Redesigning a nanobody against THO complex subunit 6 homolog

A tryptophan on a β-strand, with a glutamate and a histidine in a nearby loop, marked the site studied on an arachnid THO complex subunit 6 homolog, possibly a single domain of it. Every structure and verdict here came from prediction, and no binding was ever measured.

Target sequence: MDILKQYYTTVFAQEFSPCGKYLAAGNNYGKIAVFNISSFFIGDDTIQLEESRHPMYKFTAHNSSIYALASTDKFLISGGIGNICGWSWNDIKKKEAKVLWKFTITQGESLTKPEVNSMIINPKNGQMLLYAGCGDNKIYVWDLEHGSLLLVKI

Starting nanobody: QVQLQESGGGLVQAGGSLRLSCAASGSVRSIYSAGWYRQAPGKQRELVAHSSSSGTTLYADSVKGRFTISRDNAKNTVYLQMNSLKPEDTAVYYCNAVIVLRNADIKNYWGQGTQVTVSS

A model of the two together, with the target as the first chain:
Amino acid sequence: MDILKQYYTTVFAQEFSPCGKYLAAGNNYGKIAVFNISSFFIGDDTIQLEESRHPMYKFTAHNSSIYALASTDKFLISGGIGNICGWSWNDIKKKEAKVLWKFTITQGESLTKPEVNSMIINPKNGQMLLYAGCGDNKIYVWDLEHGSLLLVKI
Amino acid sequence: QVQLQESGGGLVQAGGSLRLSCAASGSVRSIYSAGWYRQAPGKQRELVAHSSSSGTTLYADSVKGRFTISRDNAKNTVYLQMNSLKPEDTAVYYCNAVIVLRNADIKNYWGQGTQVTVSS
Repeated sequence: MDILKQYYTTVFAQEFSPCGKYLAAGNNYGKIAVFNISSFFIGDDTIQLEESRHPMYKFTAHNSSIYALASTDKFLISGGIGNICGWSWNDIKKKEAKVLWKFTITQGESLTKPEVNSMIINPKNGQMLLYAGCGDNKIYVWDLEHGSLLLVKI
Repeated sequence: QVQLQESGGGLVQAGGSLRLSCAASGSVRSIYSAGWYRQAPGKQRELVAHSSSSGTTLYADSVKGRFTISRDNAKNTVYLQMNSLKPEDTAVYYCNAVIVLRNADIKNYWGQGTQVTVSS
């Protein structure tokens, strides 16, 4: 048990599952904790208190702080330093999360890879686009379906 | 390193059928999405069929009902079944795939193309 990590853990990002029954939280050590929050939809049943007090599942997503999470119907998406990872909600519900895919930010202007500070999903013109605001003062835009990077400079 | 290799092209009479294959080799963990494109002489490359990451398929209007895209995930191979071929289908056909590499990186790749010629 890592007592020091327990005292200095900070949650920076949160995201609901598509069904609304689960909440994912990313912390400063790159871990994602998943909570079952079904009690909000069942009312005042005290049986649900134990489930909501503790994460149902935890996994390591990045070697860095997680400042950003996003969600689609199929994926939880997490941002770290220099990469963005996709995780299956179905695998998370089974407590078997493994990285399904990742985008690596490979910009060569800096010796350090940029931190992903924010992310949103925007369906534009029928495309599902992932927008990521990064520590290099740029917004990166991915077309998730075609694996294409579109760079938008601020 | 990933390579996409098309096969199954050739010469066929109008009304005939061909089955194109696109095999992904190298550091391939899986095919995320894939599609077939074609380019006739003097024309721009155009989408023929797309198989999305969700399993949804999309076809160009000119090939709907005649062409079918499919995948064999165990063989990392994408297929295009082309039925009721017309001379207008004559083109070089290219495979395009978004590949999840063994290290989980996700990247887009193109094949070299295979010629399909439909004679009257």

Residues are numbered sequentially along each chain, without an antibody numbering scheme. In the starting model, the nanobody's CDR1 and CDR3 loops met the target's strand around Trp101, while CDR2 faced the target's Glu145. Each round made one or more swaps in the running best and compared the result with it.

Round 1. V100K put lysine in place of a CDR3 valine that rested against the target's Trp101. By the score, the variant was far inferior. No reliable pose emerged, probably because a long, charged side chain suited this nonpolar contact poorly.

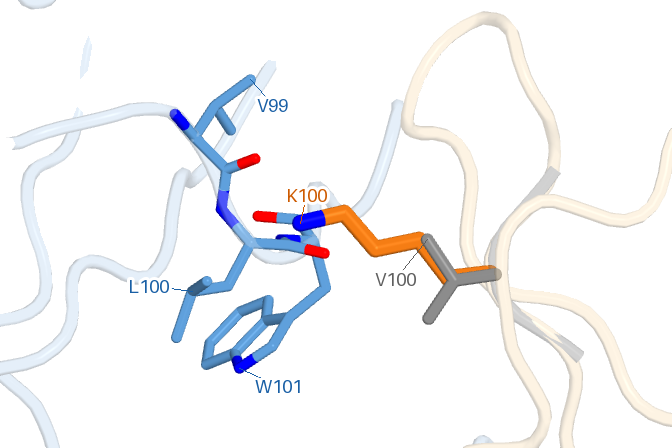
V100K overlaid on the earlier pose near Val99, Leu100 and Trp101, with the old side chain gray, the new one orange and target residues blue. Here and below, any dashes link polar atoms that lie close in one sampled model; the text goes by what most predictions agree on, which may be fewer bonds.

Round 2. S53G removed a CDR2 side chain that hydrogen-bonded to the target's Glu145, at a position whose backbone also bonded to Glu145 and Lys74. The score was essentially unchanged, so serine stayed. Glycine still made backbone bonds to both target residues, suggesting that the hydroxyl was dispensable.

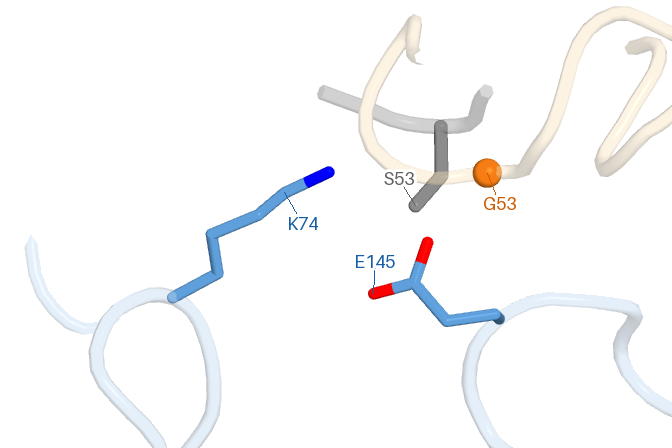
S53G beside the target's Lys74 and Glu145.

Round 3. N108I replaced a CDR3 asparagine that only grazed the target's His146. The result scored as far inferior and could not be placed with confidence. So faint a contact did not explain this, though a branched, nonpolar residue may have disturbed the base of the loop.

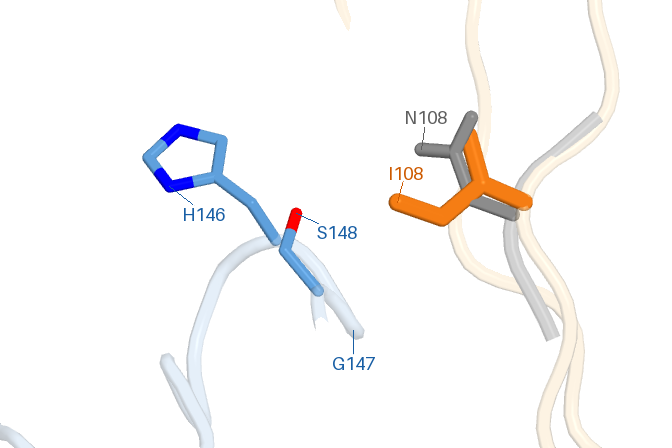
N108I overlaid on the earlier pose near the target's His146, Gly147 and Ser148.

Round 4. S33N, S51G and S52L came together. Ser33 in CDR1 had hydrogen-bonded to the backbone of the target's Glu145, which the two CDR2 serines merely brushed. The trio proved far inferior by the score. Its pose was uncertain, and although crowding around Glu145 was plausible, no single swap could be blamed.

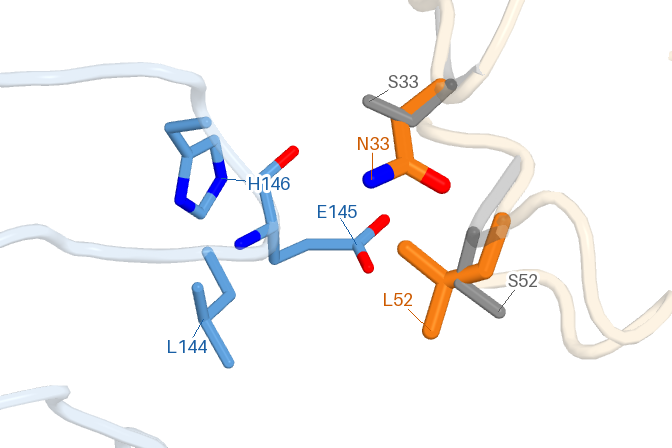
S33N and S52L overlaid on the earlier pose near the target's Leu144, Glu145 and His146.

Round 5. Y32G stripped away a CDR1 ring that lay against the target's Phe75 and Trp101. The score judged this far inferior. No dependable pose remained, presumably because glycine left those aromatic residues uncovered and loosened the loop.

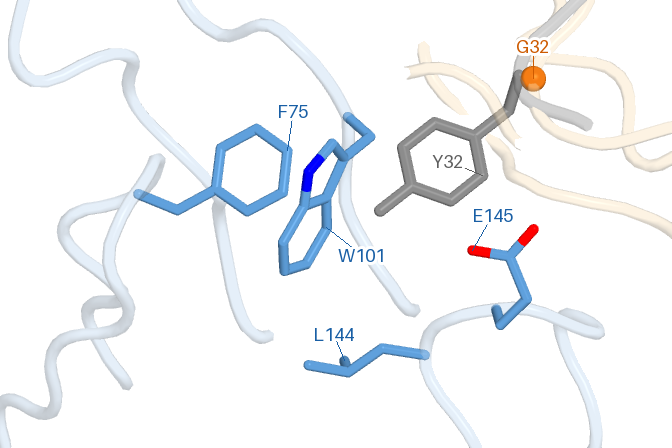
Y32G overlaid on the earlier pose near the target's Phe75, Trp101, Leu144 and Glu145.

Round 6. K107H changed a CDR3 lysine that had no lasting contact with the target. The variant was superior by the score and became the running best. Histidine made no stable contact either, so the interface offered no direct explanation.

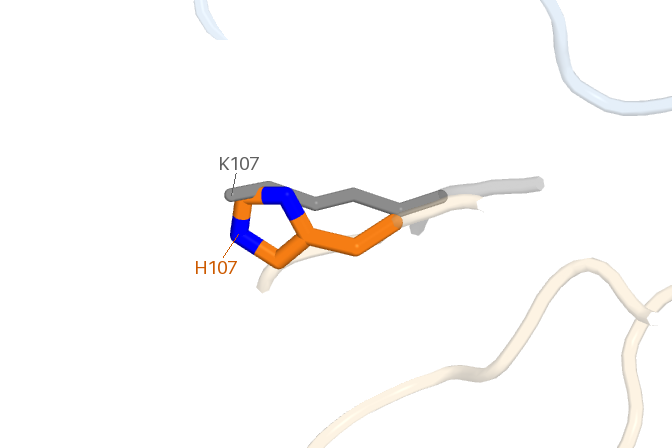
K107H, with no target residue near enough to draw.

Round 7. R102P swapped a CDR3 arginine that likewise had no consistent target partner. This scored as superior and was carried forward alongside His107. Proline also stayed clear of the target, but its ring restricts the backbone and may have steadied the loop's turn.

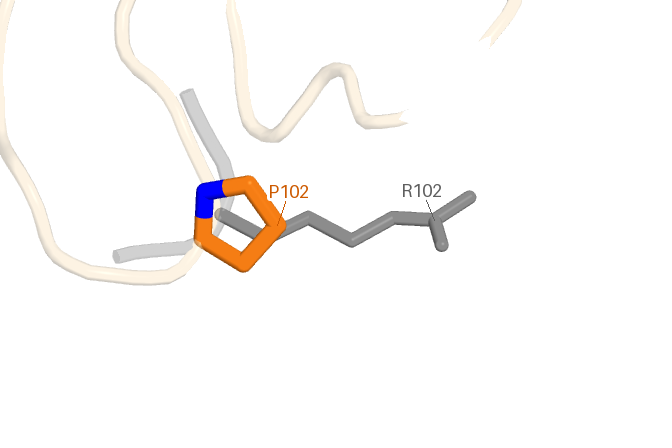
R102P, with no target residue within drawing range.

Round 8. I106M altered a CDR3 residue that leaned on the target's Trp101 and Phe103 and shared a backbone hydrogen bond with Lys102. The two designs were about level by the score, and isoleucine was retained. Methionine lacked the backbone bond but covered both rings, so nonpolar packing seemed to be what counted here.

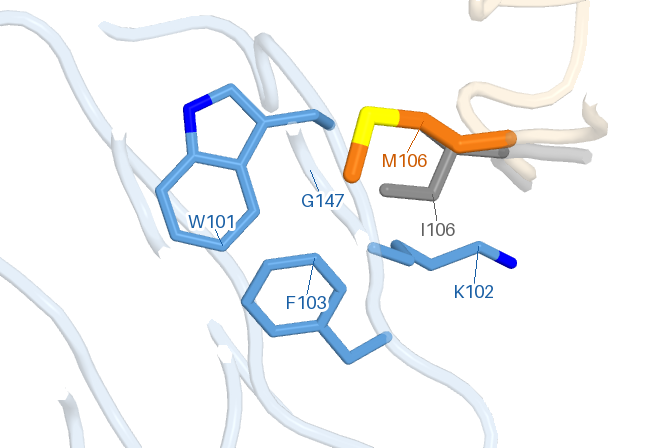
I106M with the target's Trp101, Lys102, Phe103 and Gly147.

Round 9. A104M enlarged a CDR3 alanine that nestled against the target's Val99, Trp101 and Lys102, pairing backbones with the last. It came out far inferior by the score. Methionine kept the backbone bond but packed on Val99 and Leu100, leaving Trp101, and the binder's Arg29 lost its hydrogen bond to the Val99 backbone. The space apparently suited a small side chain.

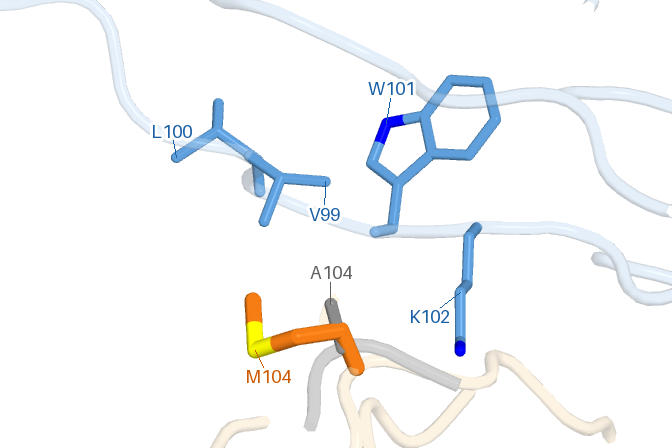
A104M along the target's Val99, Leu100, Trp101 and Lys102.

Round 10. R29Y in CDR1 was combined with N103A and D105W in CDR3. Arg29 had bonded to the backbone of the target's Val99, while the Asn103 backbone bonded to the target's Lys102 and Asp105 formed a salt bridge with it. By the score, the combination was far inferior. No trustworthy pose was found, and the effects of the three swaps could not be separated.

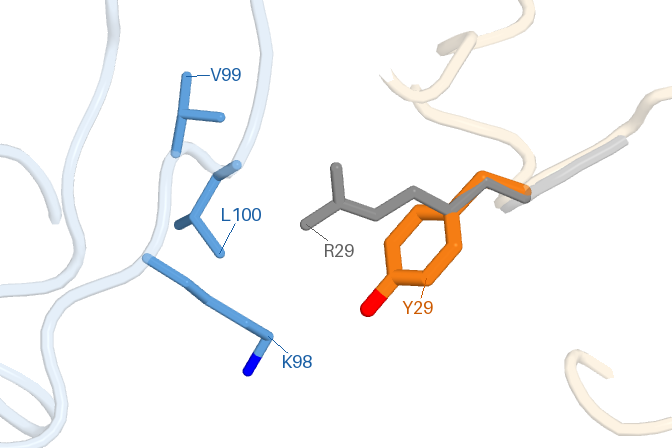
R29Y overlaid on the earlier pose near the target's Lys98, Val99 and Leu100.

Round 11. Y32W offered a larger ring at position 32. In the running best, the tyrosine now touched the target's Trp101, Leu144, His146 and Gly147 and hydrogen-bonded to the Leu144 backbone. Tryptophan was inferior by the score. It kept all those contacts and added Phe75, so the contacts did not account for the drop, though the extra bulk may have strained the fit.

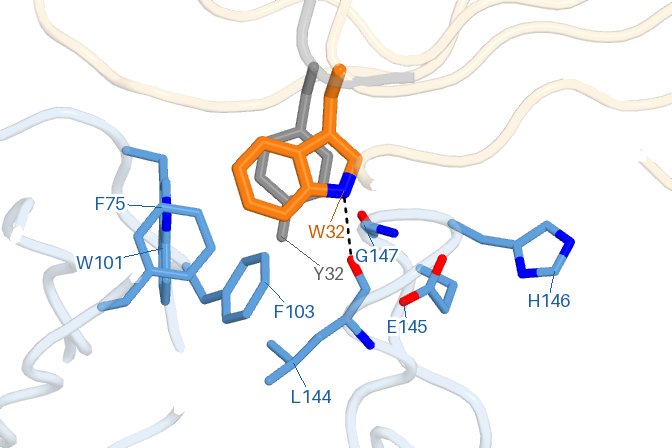
Y32W among the target's Phe75, Trp101, Phe103 and Leu144 to Gly147.

Round 12. V98N made a polar residue of a CDR3 valine that sat against the target's Gly147. The score rated it far inferior. The nanobody shifted, with Asn98 bonding to the target's Ser65 and Tyr67 and touching Ile81, while the binder's Asn103 lost its bond to Lys102. In this setting, the amide seemed not to support the original pose.

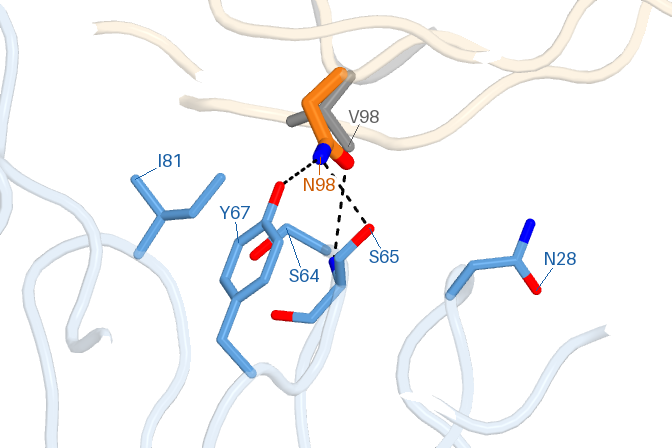
V98N near the target's Asn28, Ser64, Ser65, Tyr67 and Ile81, with the old binder overlaid on the new pose.

Round 13. Y32I put a branched aliphatic chain in place of the tyrosine spanning the target's Trp101 and its Leu144 to Gly147 stretch. This was far inferior by the score. Isoleucine reached only Trp101. The binder's Ser33 and His50 lost contacts with His146, while Ser33 and Ser53 gained bonds to Glu145. Nonpolar character alone apparently could not replace tyrosine's reach and hydrogen bond.

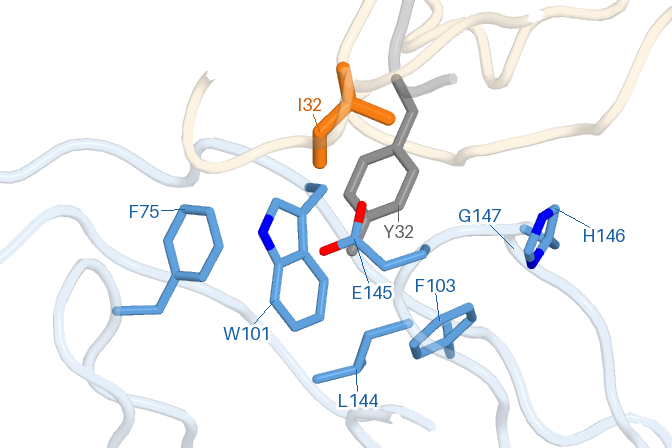
Y32I beside the target's Phe75, Trp101, Phe103 and Leu144 to Gly147.

Round 14. S52T added a methyl group to a CDR2 serine that by now both touched and hydrogen-bonded to the target's Glu145. The variant scored as inferior. Threonine preserved both interactions, leaving the cause unclear, although branching may have been awkward in this turn.

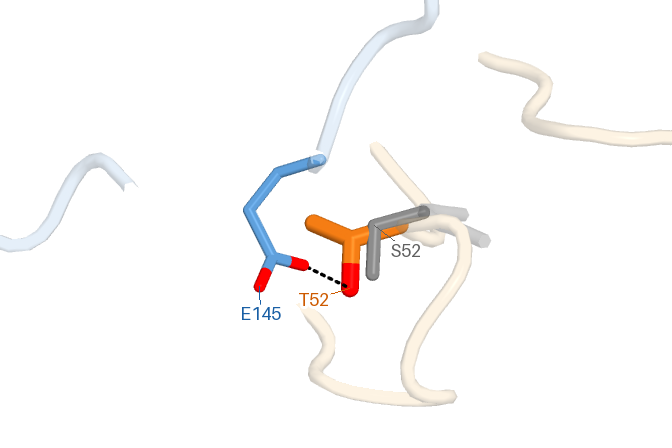
S52T next to the target's Glu145.

Round 15. S53N replaced a serine whose side chain now bonded to the backbone of the target's Leu144 and whose backbone bonded to Lys74 and Glu145. The score found little difference, and the running best stood. Asparagine bonded to Lys74 and kept the backbone pairing with Glu145, again suggesting a tolerant position.

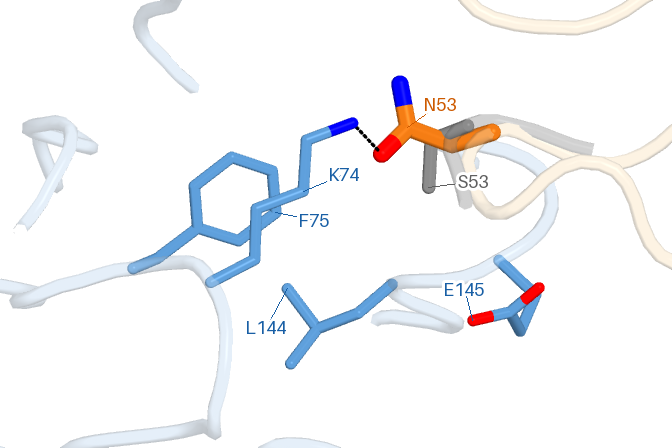
S53N with the target's Lys74, Phe75, Leu144 and Glu145.

Round 16. D105W, this time alone, replaced the aspartate that formed a salt bridge with the target's Lys102. The outcome was far inferior by the score. No convincing pose survived, likely through the lost charge pair, the added bulk or both. This swap could have sufficed for the drop in round 10, though that did not clear its companions.

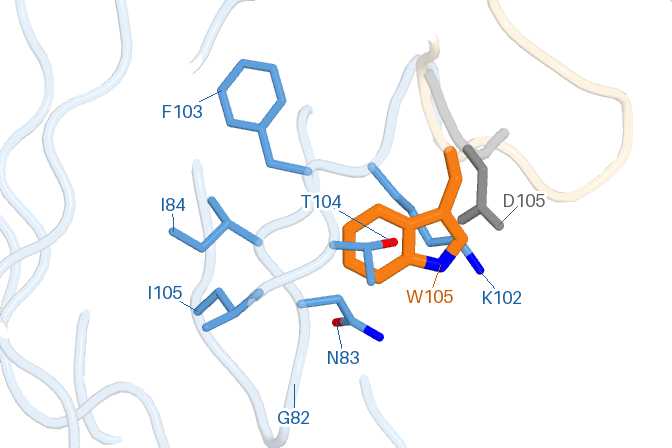
D105W overlaid on the earlier pose near the target's Gly82 to Ile84 and Lys102 to Ile105.

Round 17. S53I, V98N and H107K were made together. Ser53 had bonded to the target's Lys74, Leu144 and Glu145, Val98 had rested on Gly147, and His107 had no regular partner. Superior by the score, this design became the running best. Ile53 packed against Phe75 and Glu145 and kept the backbone pairing with Glu145. Asn98 bonded to the His146 backbone, the binder's His50 gained a bond to His146, and the restored Lys107 stayed out of contact. Isoleucine's packing may have held the pose so that Asn98 found a partner it had missed in round 12, but no swap could be credited alone.

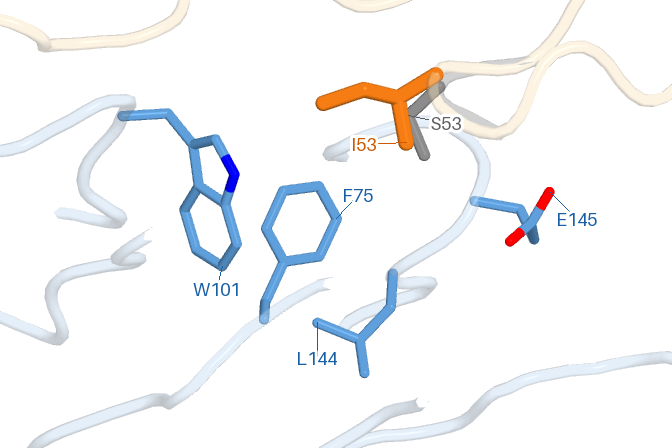
S53I beside the target's Phe75, Trp101, Leu144 and Glu145.

Round 18. Y32R, S33G and N98D changed three residues that met the target's His146. Tyr32 had packed on it and on Trp101, Leu144 and Gly147, and had bonded to the Leu144 backbone. Ser33 and Asn98 had each bonded to the His146 backbone. The score placed the variant far inferior. Its pose was unresolved, and the lost ring, the lost hydroxyl or the new charges could each have contributed.

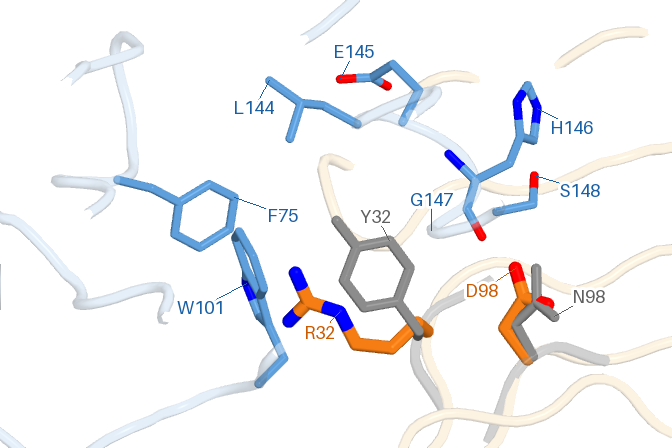
Y32R and N98D overlaid on the earlier pose near the target's Phe75, Trp101 and Leu144 to Ser148.

The best design overall came from round 17. It was far superior to the start by the score, had a confidently predicted interface, and differed from the start by S53I, V98N and R102P.

Final nanobody: QVQLQESGGGLVQAGGSLRLSCAASGSVRSIYSAGWYRQAPGKQRELVAHSSISGTTLYADSVKGRFTISRDNAKNTVYLQMNSLKPEDTAVYYCNANIVLPNADIKNYWGQGTQVTVSS

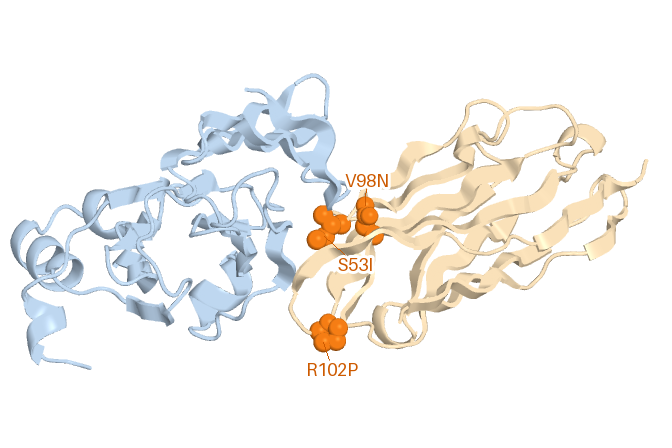
The whole final complex, with the target pale blue, the binder pale orange and side chains that differ from the start as orange spheres.

The predictions favored a binder that surrounded the target's Trp101 with well-fitted side chains: tyrosine at 32, valine at 100, a small alanine at 104, and isoleucine or methionine at 106. Along that target strand, the preferred design paired the binder's Asp105 with Lys102 and its Arg29 with the Val99 backbone. At the target's Glu145 and His146, it used the polar groups of the binder's Ser33, His50 and Ser52. Position 53 tolerated variety, and isoleucine there was favored as part of a set with Asn98 and Lys107. Proline at binder position 102 helped without touching the target.

The swaps to avoid, according to the predictions, were lysine at 100, bulky residues at 104 or 105, isoleucine at 108, threonine at 52, asparagine at 98 on its own, and every tested replacement for Tyr32.